An arginine on one strand of the DUF4258 domain-containing protein from Candidatus Woesearchaeota archaeon distinguished the site examined here, offering a charged, hydrogen-bonding group among largely nonpolar neighbours. The binder was an antibody Fv, numbered sequentially along each chain. All structures and effects on binding were computed rather than measured.

Target sequence: MIEISVHARVAMSEDGISEEEINMCLERGELEIKQLVQEEMRYGKQLEFKDKTIMVIYTYRKEGTRVITAYLIRRKKWQQNK

Starting Fv: VH: QVQLQESGPGLVKPSETLSLTCTVSGGSVSDSSYSWGWIRQPPGKGLEWIGSIDYNGNTYYNPSLKSRVTISVDTSKNQFSLKMNSMTAADTAVYYCARAQQLYDEDILLPIHGPIDYWGQGTLVTVSS VL: QSALTQPPSVSGAPGQRVAISCTGSSADVRISDEVHWYQQLPRTAPKLLIYGNNKRASGVPDRFSGSQSGTSASLVITGLQPEDEADYFCQSNELPTLGIVFGTGTKVTVL

A model of the two together, with the target as the first chain:
């Protein structure tokens, strides 16, 4: 079972990340981060999509995987927007 | 007042392993406010971060060096260490140990490196046969 | 190649203003918006100069200032002094790896 935290849902909305993209990243992504934070192991997987690359930060609980946050780490094009 | 001192060989043969130790005085390698790292600088060139370790034992490595680098801590001696395998002439550099503040990023909910507030004096390591 | 690019050198006469840019490269790697700056005097270890984009480390004169906007950060030295002749490096984090990245370095020459 995958649970998405309130923080993660806000982050997903801000960066335009869908639940489908979260699920695909957890299934197929590359594990890049493994850190002990406040006595909890946190993991980060990355997956490249056509127009972006996302990071999904998650941990394991009794009920399954809990998504803690998610964010964009790359876009396909560089922008200097004001 | 914190001081960092590198120790280890100044000369390493090609293909051999570099081992360096940093001794910390005036502070603790177990302090949750900091991470402890290694940075190198080839003569006349820029700075390259090698990797770091924090109080929980989390390690962080430069991806270009990750396959041949190990950083560890010995809390009983208040030291941290660098091992780098398969040394070549391109690895000739001054090696610095360093203390970075540990920051917590509230957006990604993970620790990140803050400023490096103490540096060792550096030790020249030459890779030559 | 570093994800943070700096001009290789800048120069100025004593009393002048110089600025050093630190720019995210055209690579698409996301970098933290927290930038720190280090001064490296000849044949010495670097030392912290500016942290958190714009805060001066202890003992740093107020002629040094920093700022950050978008993908670019800047270190400004006003009232340039002969002792400011050094190498300057910016530093941030690469978010895919949580690793430290240094800028390419800038030599400041006082004319």
């Amino acid at each position: 079972m995958i649970e998405i935290s309130v923080h993660a849902r806000v982050a997903m909305s801000e960066d335009g990340i869908s639940e489908e993209e979260i699920n695909m990243c957890l299934e197929r992504g590359e594990l890049e981060i493994k850190q002990l934070v406040q006595e909890e192991m946190r993991y980060g997987k990355q997956l490249e999509f056509k127009d972006k690359t996302i990071m999904v930060i998650y941990t394991y609980r009794k009920e399954g995987t809990r998504v803690i946050t998610a964010y964009l780490i790359r876009r396909k094009k560089w922008q200097q927007n004001k | 007042q914190v001081q960092l001192q590198e120790s280890g060989p100044g000369l390493v043969k090609p293909s051999e392993t570099l081992s360096l130790t940093c001794t910390v005085s005036g502070g603790s390698v177990s302090d949750s406010s900091y991470s402890w790292g290694w940075i190198r600088q080839p003569p006349g060139k820029g700075l390259e971060w090698i990797g770091s370790i924090d109080y929980n034992g989390n390690t962080y490595y430069n991806p270009s060096l990750k396959s041949r680098v190990t950083i560890s801590v010995d809390t009983s001696k208040n030291q941290f260490s660098l091992k780098m395998n398969s040394m070549t002439a391109a690895d000739t550099a001054v090696y610095y140990c360093a203390r970075a503040q540990q920051l917590y990023d509230e957006d990604i909910l993970l620790p990140i490196h803050g400023p490096i507030d103490y540096w060792g004096q550096g030790t020249l390591v030459t890779v030559s046969s | 190649q570093s994800a943070l690019t700096q001009p290789p050198s800048v120069s100025g006469a004593p009393g002048q203003r110089v600025a050093i840019s630190c720019t995210g490269s055209s690579a698409d790697v996301r970098i933290s918006d927290e930038v720190h700056w280090y001064q490296q005097l000849p044949r010495t270890a670097p030392k912290l100069l500016i942290y958190g984009n714009n805060k001066r480390a202890s003992g740093v004169p107020d002629r040094f200032s920093g700022s950050q906007s978008g993908t670019s950060a800047s270190l400004v030295i006003t009232g340039l002094q002969p002792e400011d002749e050094a190498d300057y490096f910016c530093q941030s984090n690469e978010l895919p790896t949580l690793g430290i990245v240094f800028g390419t370095g800038t030599k400041v020459t006082v004319l």

In the starting model, CDR-H3 supplied much of the interface. Heavy-chain Y104 and the backbone of heavy-chain L109 hydrogen-bonded to that arginine, target R42, while heavy-chain I108, L109, L110 and P111 covered a surface including target H7, I33, V37, I57, I68 and Y71. CDR-H2 met the strand at target Q35 and L36, and CDR-L1 reached target D15 and the segment from L72 to R74. Each design was built on, and compared with, the best sequence so far, termed the template.

Carrying light-chain D28N + I31T, the binder was predicted to bind better than the starting template. In CDR-L1, D28 had rested against target R74, whereas N28 only grazed target I73, R74 and R75 in a shifted pose. Neither residue at light-chain position 31 made a stable contact. These contacts did not explain the gain, and both substitutions were carried forward.

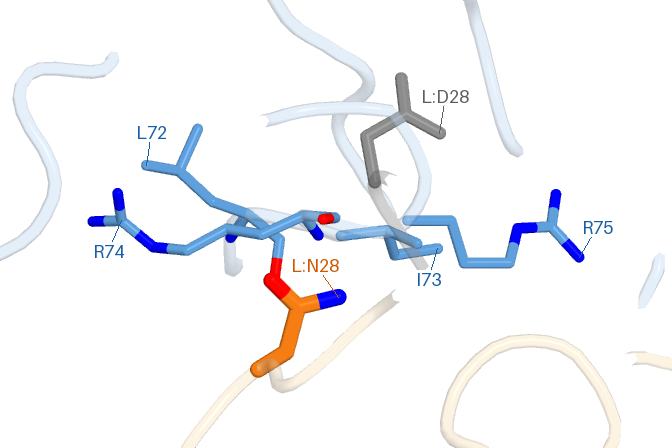
Light-chain D28N near target L72, I73, R74 and R75, with the earlier binder superposed on the new pose (old side chain gray, new orange, target residues blue). Each close-up shows one of several predicted models, with close polar atoms joined by dashes; the discussion ignores those that don't recur across predictions.

The predicted result of heavy-chain N56S was poorer binding. This CDR-H2 asparagine had packed against target L36 and hydrogen-bonded to its backbone, but serine scarcely reached that residue. The pose moved, and a bond gained between light-chain R30 and the target L72 backbone apparently did not compensate.

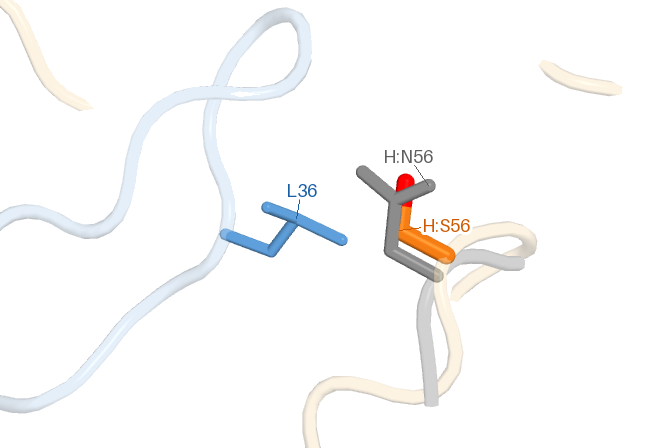
Heavy-chain N56S beside target L36.

Against the target, the heavy-chain L109N variant was predicted to perform far worse than the template. Leucine had packed against target H7 and I68. Asparagine kept the I68 contact and the backbone bond to target R42, but replaced packing on H7 with a hydrogen bond as the pose shifted. A short polar side chain appeared a poor substitute for nonpolar coverage here.

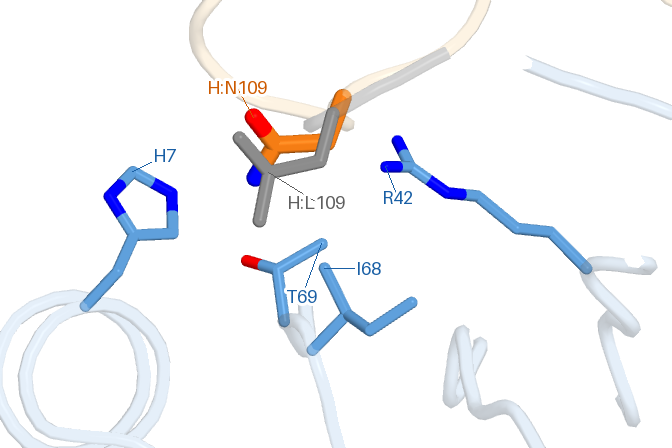
Heavy-chain L109N among target H7, R42, I68 and T69.

In the heavy-chain Y104L variant, modelled recognition of the target was poorer. Leucine, having no polar side-chain group, lost the hydrogen bond to target R42 and only brushed target V37 and Q38. That loss probably outweighed the contacts light-chain R30 gained with target L72 and I73.

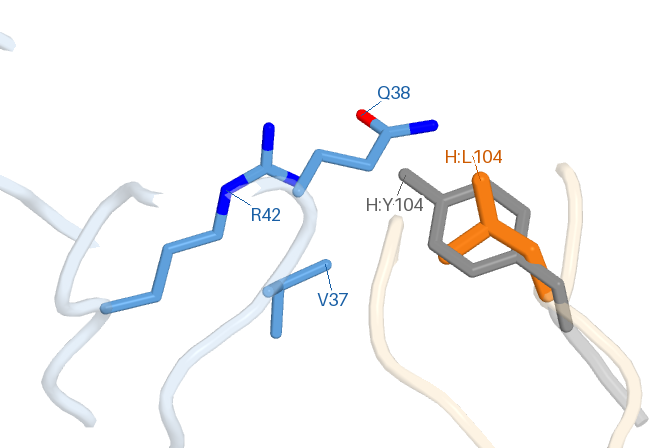
Heavy-chain Y104L with target V37, Q38 and R42.

With heavy-chain L109K + light-chain S26A, predicted binding was essentially unchanged. Lysine preserved the packing on target H7 and I68 and the backbone bond to R42, and also reached T69, suggesting that its long aliphatic stem could stand in for leucine. Light-chain S26 had skimmed target R74 and W78, whereas alanine settled against R75. Offsetting effects could not be excluded, and the template was retained.

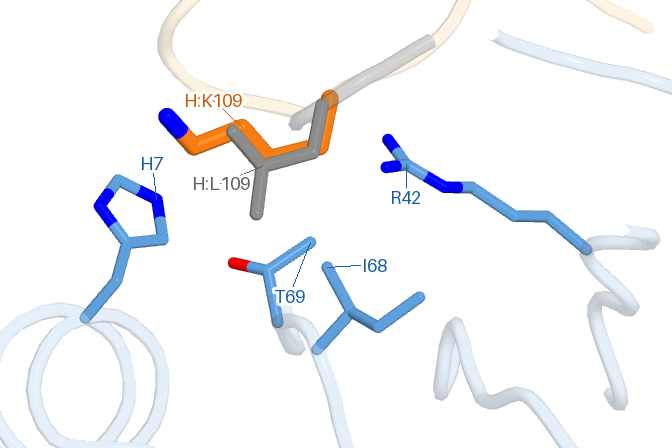
Heavy-chain L109K among target H7, R42, I68 and T69.

For heavy-chain I108F + light-chain S26Q, the computed outcome was much poorer binding. Phenylalanine lay against target Y71 as isoleucine had, while glutamine lost the serine's marginal contacts. Elsewhere, heavy-chain D107 lost its backbone bond to target H7, and light-chain P96 left target I73. The bulkier ring may have disturbed the adjacent backbone, although its effect was not isolated.

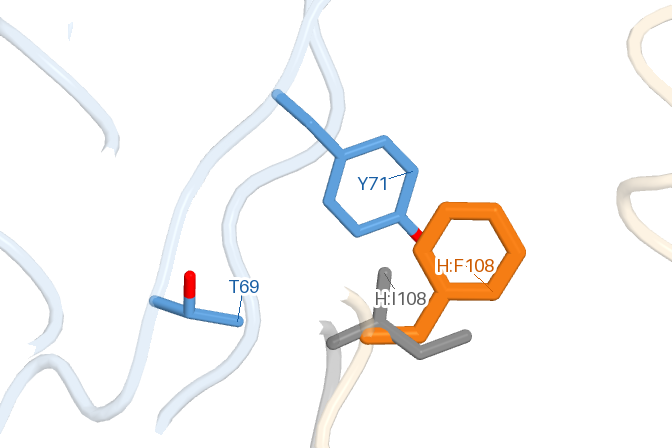
Heavy-chain I108F beside target T69 and Y71.

The heavy-chain L109G + light-chain E94D variant performed far worse than the template in the predictions. Glycine kept the backbone bond to target R42 but had no side chain to cover H7 and I68, and the pose changed. Light-chain position 94 had no persistent contact before or after, so lost packing and added flexibility in CDR-H3 offered the likelier explanation.

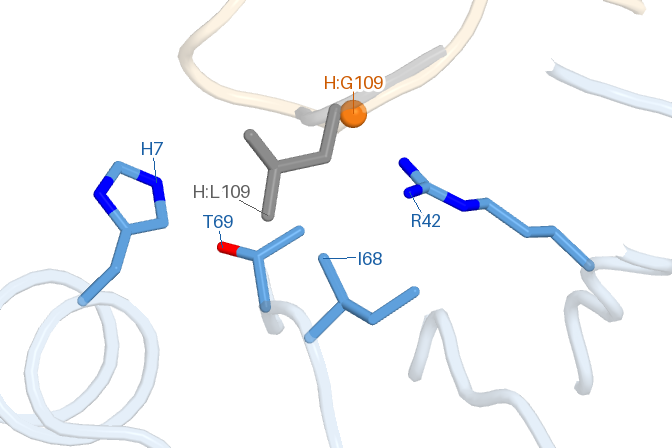
Heavy-chain L109G with target H7, R42, I68 and T69.

In the heavy-chain N58K + Y60R variant, predicted recognition was far poorer. In the template, N58 had hydrogen-bonded to target Q35 and the L36 backbone, and both CDR-H2 residues had packed against Q35. The variant could not be placed reliably, leaving its contacts unknown. Two long cationic side chains plausibly suited this uncharged stretch of strand poorly.

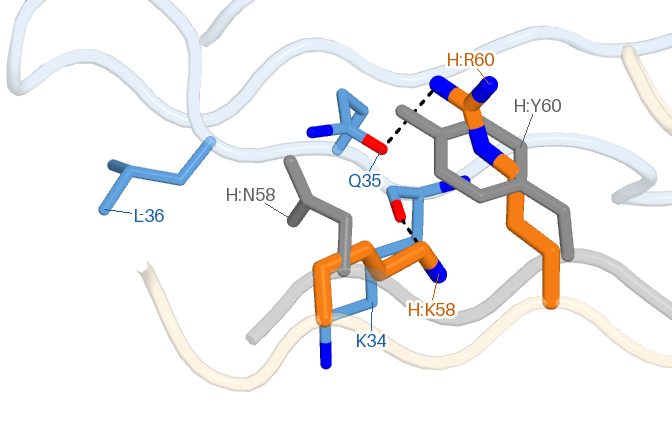
Heavy-chain N58K + Y60R with target K34, Q35 and L36.

Bearing heavy-chain I108L + light-chain N28V, the binder was impaired in predicted binding. Leucine still met target Y71, and valine, like asparagine, only skirted target R74 and R75. In the altered pose, light-chain P96 traded target I73 for E32, and heavy-chain D107 lost its backbone bonds to target H7 and T69. Side-chain shape at heavy-chain position 108 may therefore have helped to position the neighbouring backbone.

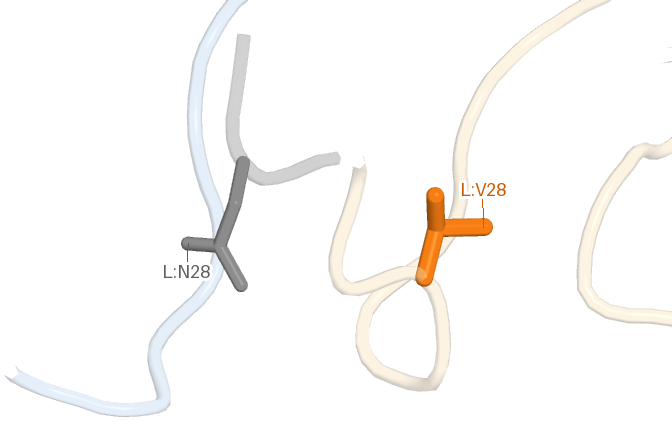
Light-chain N28V, with the earlier binder superposed on the new pose and no target residue near enough to be drawn.

The prediction for heavy-chain N56G + L109I was much weaker binding. No reliable complex emerged, so new contacts could not be assigned. Glycine removed the amide that had bonded to the target L36 backbone, while isoleucine moved the branch point of the side chain that had covered target H7 and I68. Either change could have contributed.

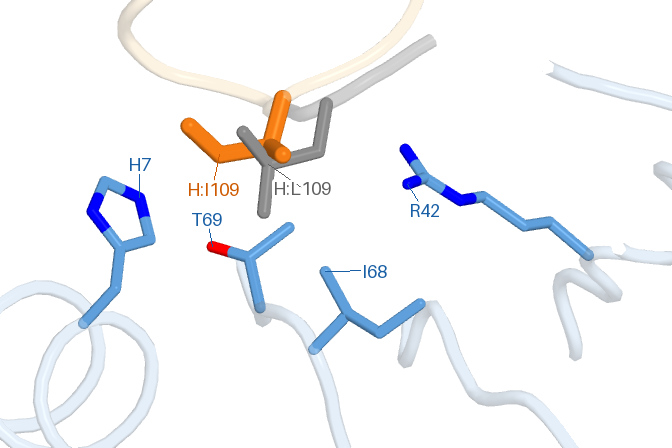
Heavy-chain L109I with target H7, R42, I68 and T69.

Against the target, heavy-chain E106L + I108T was expected to fare far worse than the template. E106 had made only glancing contact with target H7, and I108 had leaned on target Y71. The variant's placement was too uncertain to interpret, although a smaller, polar threonine would presumably cover that aromatic ring less well.

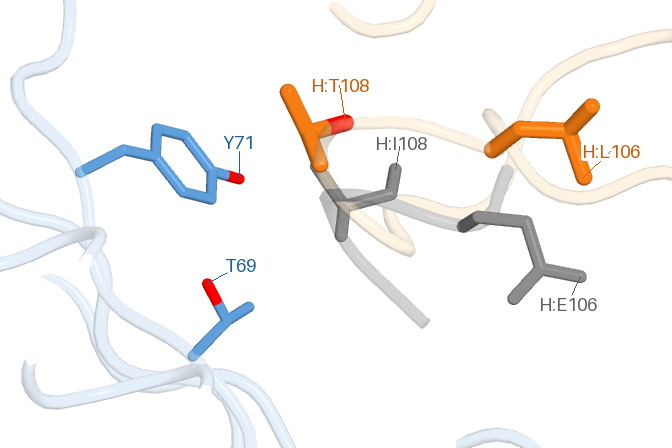
Heavy-chain E106L + I108T with target T69 and Y71.

In the heavy-chain P111Y variant, predicted recognition was better. Proline had contacted only target V37. Tyrosine packed against both Q35 and V37 and formed a backbone hydrogen bond to Q35. As the pose adjusted, heavy-chain L110 also reached target Q35, while heavy-chain N58 lost its bond to that residue and Y60 its packing. The larger ring and the backbone NH, which proline lacks, probably suited the strand, and this design became the template.

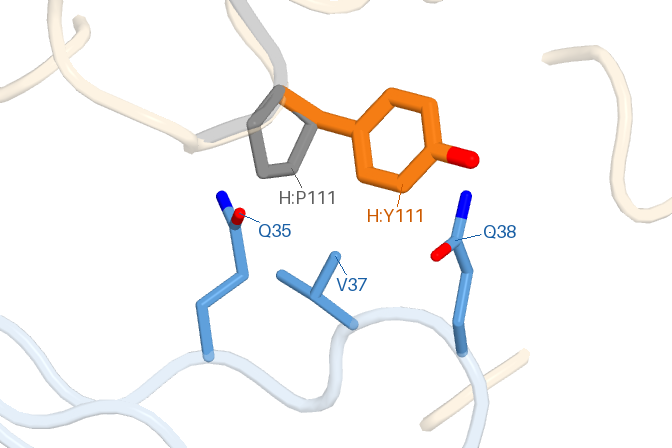
Heavy-chain P111Y beside target Q35, V37 and Q38.

Carrying heavy-chain L109I + light-chain L98I, the binder was predicted to be severely impaired. Heavy-chain I109 kept the contacts with target H7 and I68 and the backbone bond to R42, but packed against R42 in place of T69. Heavy-chain D107 also lost its backbone bond to target T69. Light-chain position 98 stayed on target I33, pointing tentatively to β-branching in CDR-H3 as the difficulty.

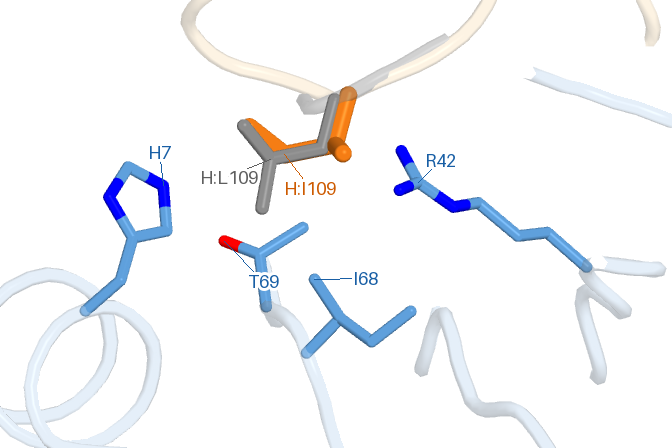
Heavy-chain L109I among target H7, R42, I68 and T69.

The net effect of heavy-chain Y104N + light-chain S32R was poorer computed binding. Asparagine, though polar, seemed too short to preserve the bond to target R42 and merely grazed Q38. Light-chain position 32 stayed out of steady contact. Among other rearrangements, the shifted pose broke the salt bridge between light-chain R30 and target D15.

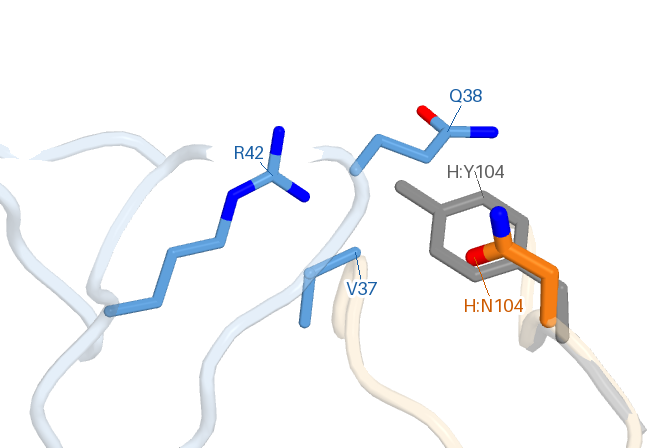
Heavy-chain Y104N with target V37, Q38 and R42.

The heavy-chain Y104G + light-chain V29P variant was modelled as binding far worse than the template. Glycine gave up the bond to target R42, and heavy-chain L109 lost contact with target T69. Proline, like valine, remained at the fringe of target I73, now also approaching R74. Both substitutions could have altered loop conformation, so the loss could not be apportioned.

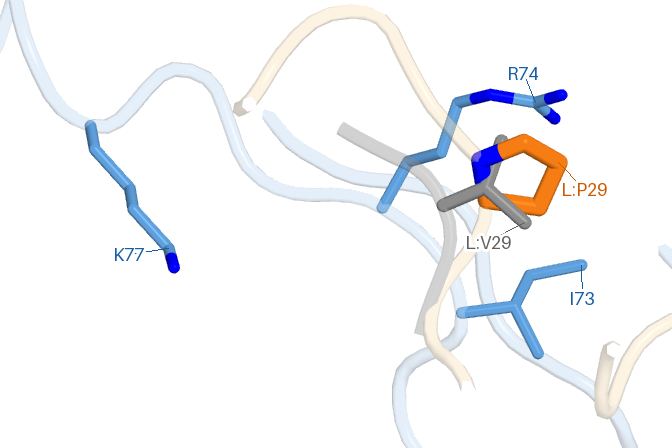
Light-chain V29P near target I73, R74 and K77.

In the heavy-chain D107E + light-chain L98I variant, predicted recognition was intact, and the template was kept. Glutamate retained the bonds to target H7 and T69, consistent with their being made by the backbone, and isoleucine remained on target I33. Contacts around target Q35 rearranged and the salt bridge to target D15 was lost, without evident net cost. This tolerance suggested that heavy-chain L109I had caused the earlier loss when paired with light-chain L98I.

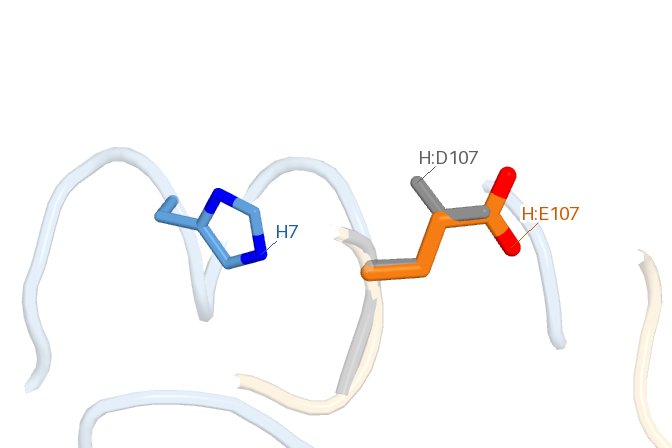
Heavy-chain D107E beside target H7.

With heavy-chain Y55S + light-chain L98Y, the binder was improved in predicted binding. In CDR-L3, tyrosine preserved leucine's packing against target I33 and added both packing and a hydrogen bond to target Y71. Neither residue at heavy-chain position 55 engaged the target steadily. Among other changes, light-chain R30 reached target E14 and heavy-chain L110 left target R42. The new Y71 contacts were the likeliest source of the gain, but the substitutions were not separated, and both were adopted.

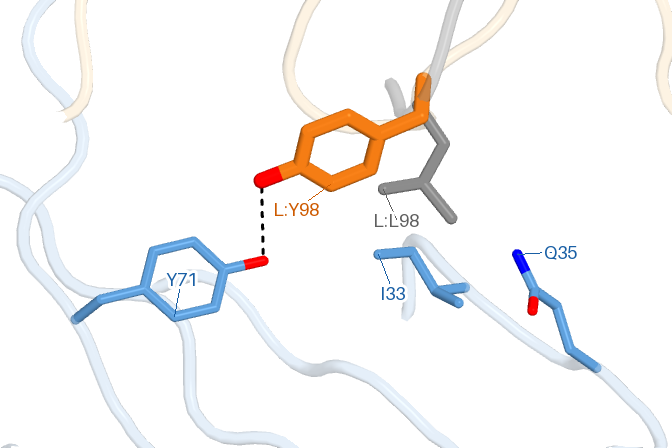
Light-chain L98Y with target I33, Q35 and Y71.

This design was the best overall, combining heavy-chain Y55S + P111Y with light-chain D28N + I31T + L98Y. Its interface was modelled with confidence, and its predicted binding was far better than that of the starting Fv.

Final Fv: VH: QVQLQESGPGLVKPSETLSLTCTVSGGSVSDSSYSWGWIRQPPGKGLEWIGSIDSNGNTYYNPSLKSRVTISVDTSKNQFSLKMNSMTAADTAVYYCARAQQLYDEDILLYIHGPIDYWGQGTLVTVSS VL: QSALTQPPSVSGAPGQRVAISCTGSSANVRTSDEVHWYQQLPRTAPKLLIYGNNKRASGVPDRFSGSQSGTSASLVITGLQPEDEADYFCQSNELPTYGIVFGTGTKVTVL

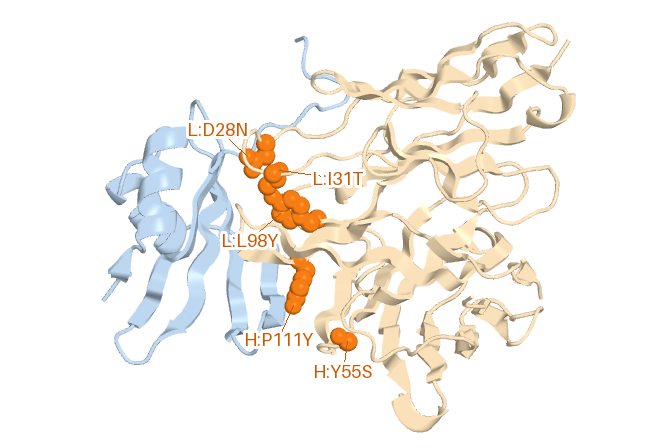
The whole final complex, with the target pale blue, the binder pale orange and side chains differing from the start as orange spheres.

Overall, the predictions favored an interface centred on CDR-H3. In the heavy chain, this meant a tyrosine at 104 long enough to bond to target R42, isoleucine at 108 against target Y71, and tyrosine at 111 over target Q35 and V37. Heavy-chain position 109 suited an extended aliphatic segment without β-branching, leucine or possibly lysine, against target H7 and I68. Heavy-chain 107 accepted either acidic residue while its backbone held target H7 and T69, and heavy-chain L110, never varied, covered target I33 and I57.

Around this core, the models favored heavy-chain asparagines at 56 and 58 along the target L36 backbone, and a light-chain tyrosine at 98 spanning target I33 and Y71. Light-chain R30 and E94 formed salt bridges with target E14 and R75 in the final model, although their contributions were not isolated. The changes to avoid, several inferred only from paired substitutions, lay mainly in the heavy chain: shortening 56 or 104, replacing I108, placing glycine, asparagine or isoleucine at 109, and introducing long basic residues at 58 and 60 together.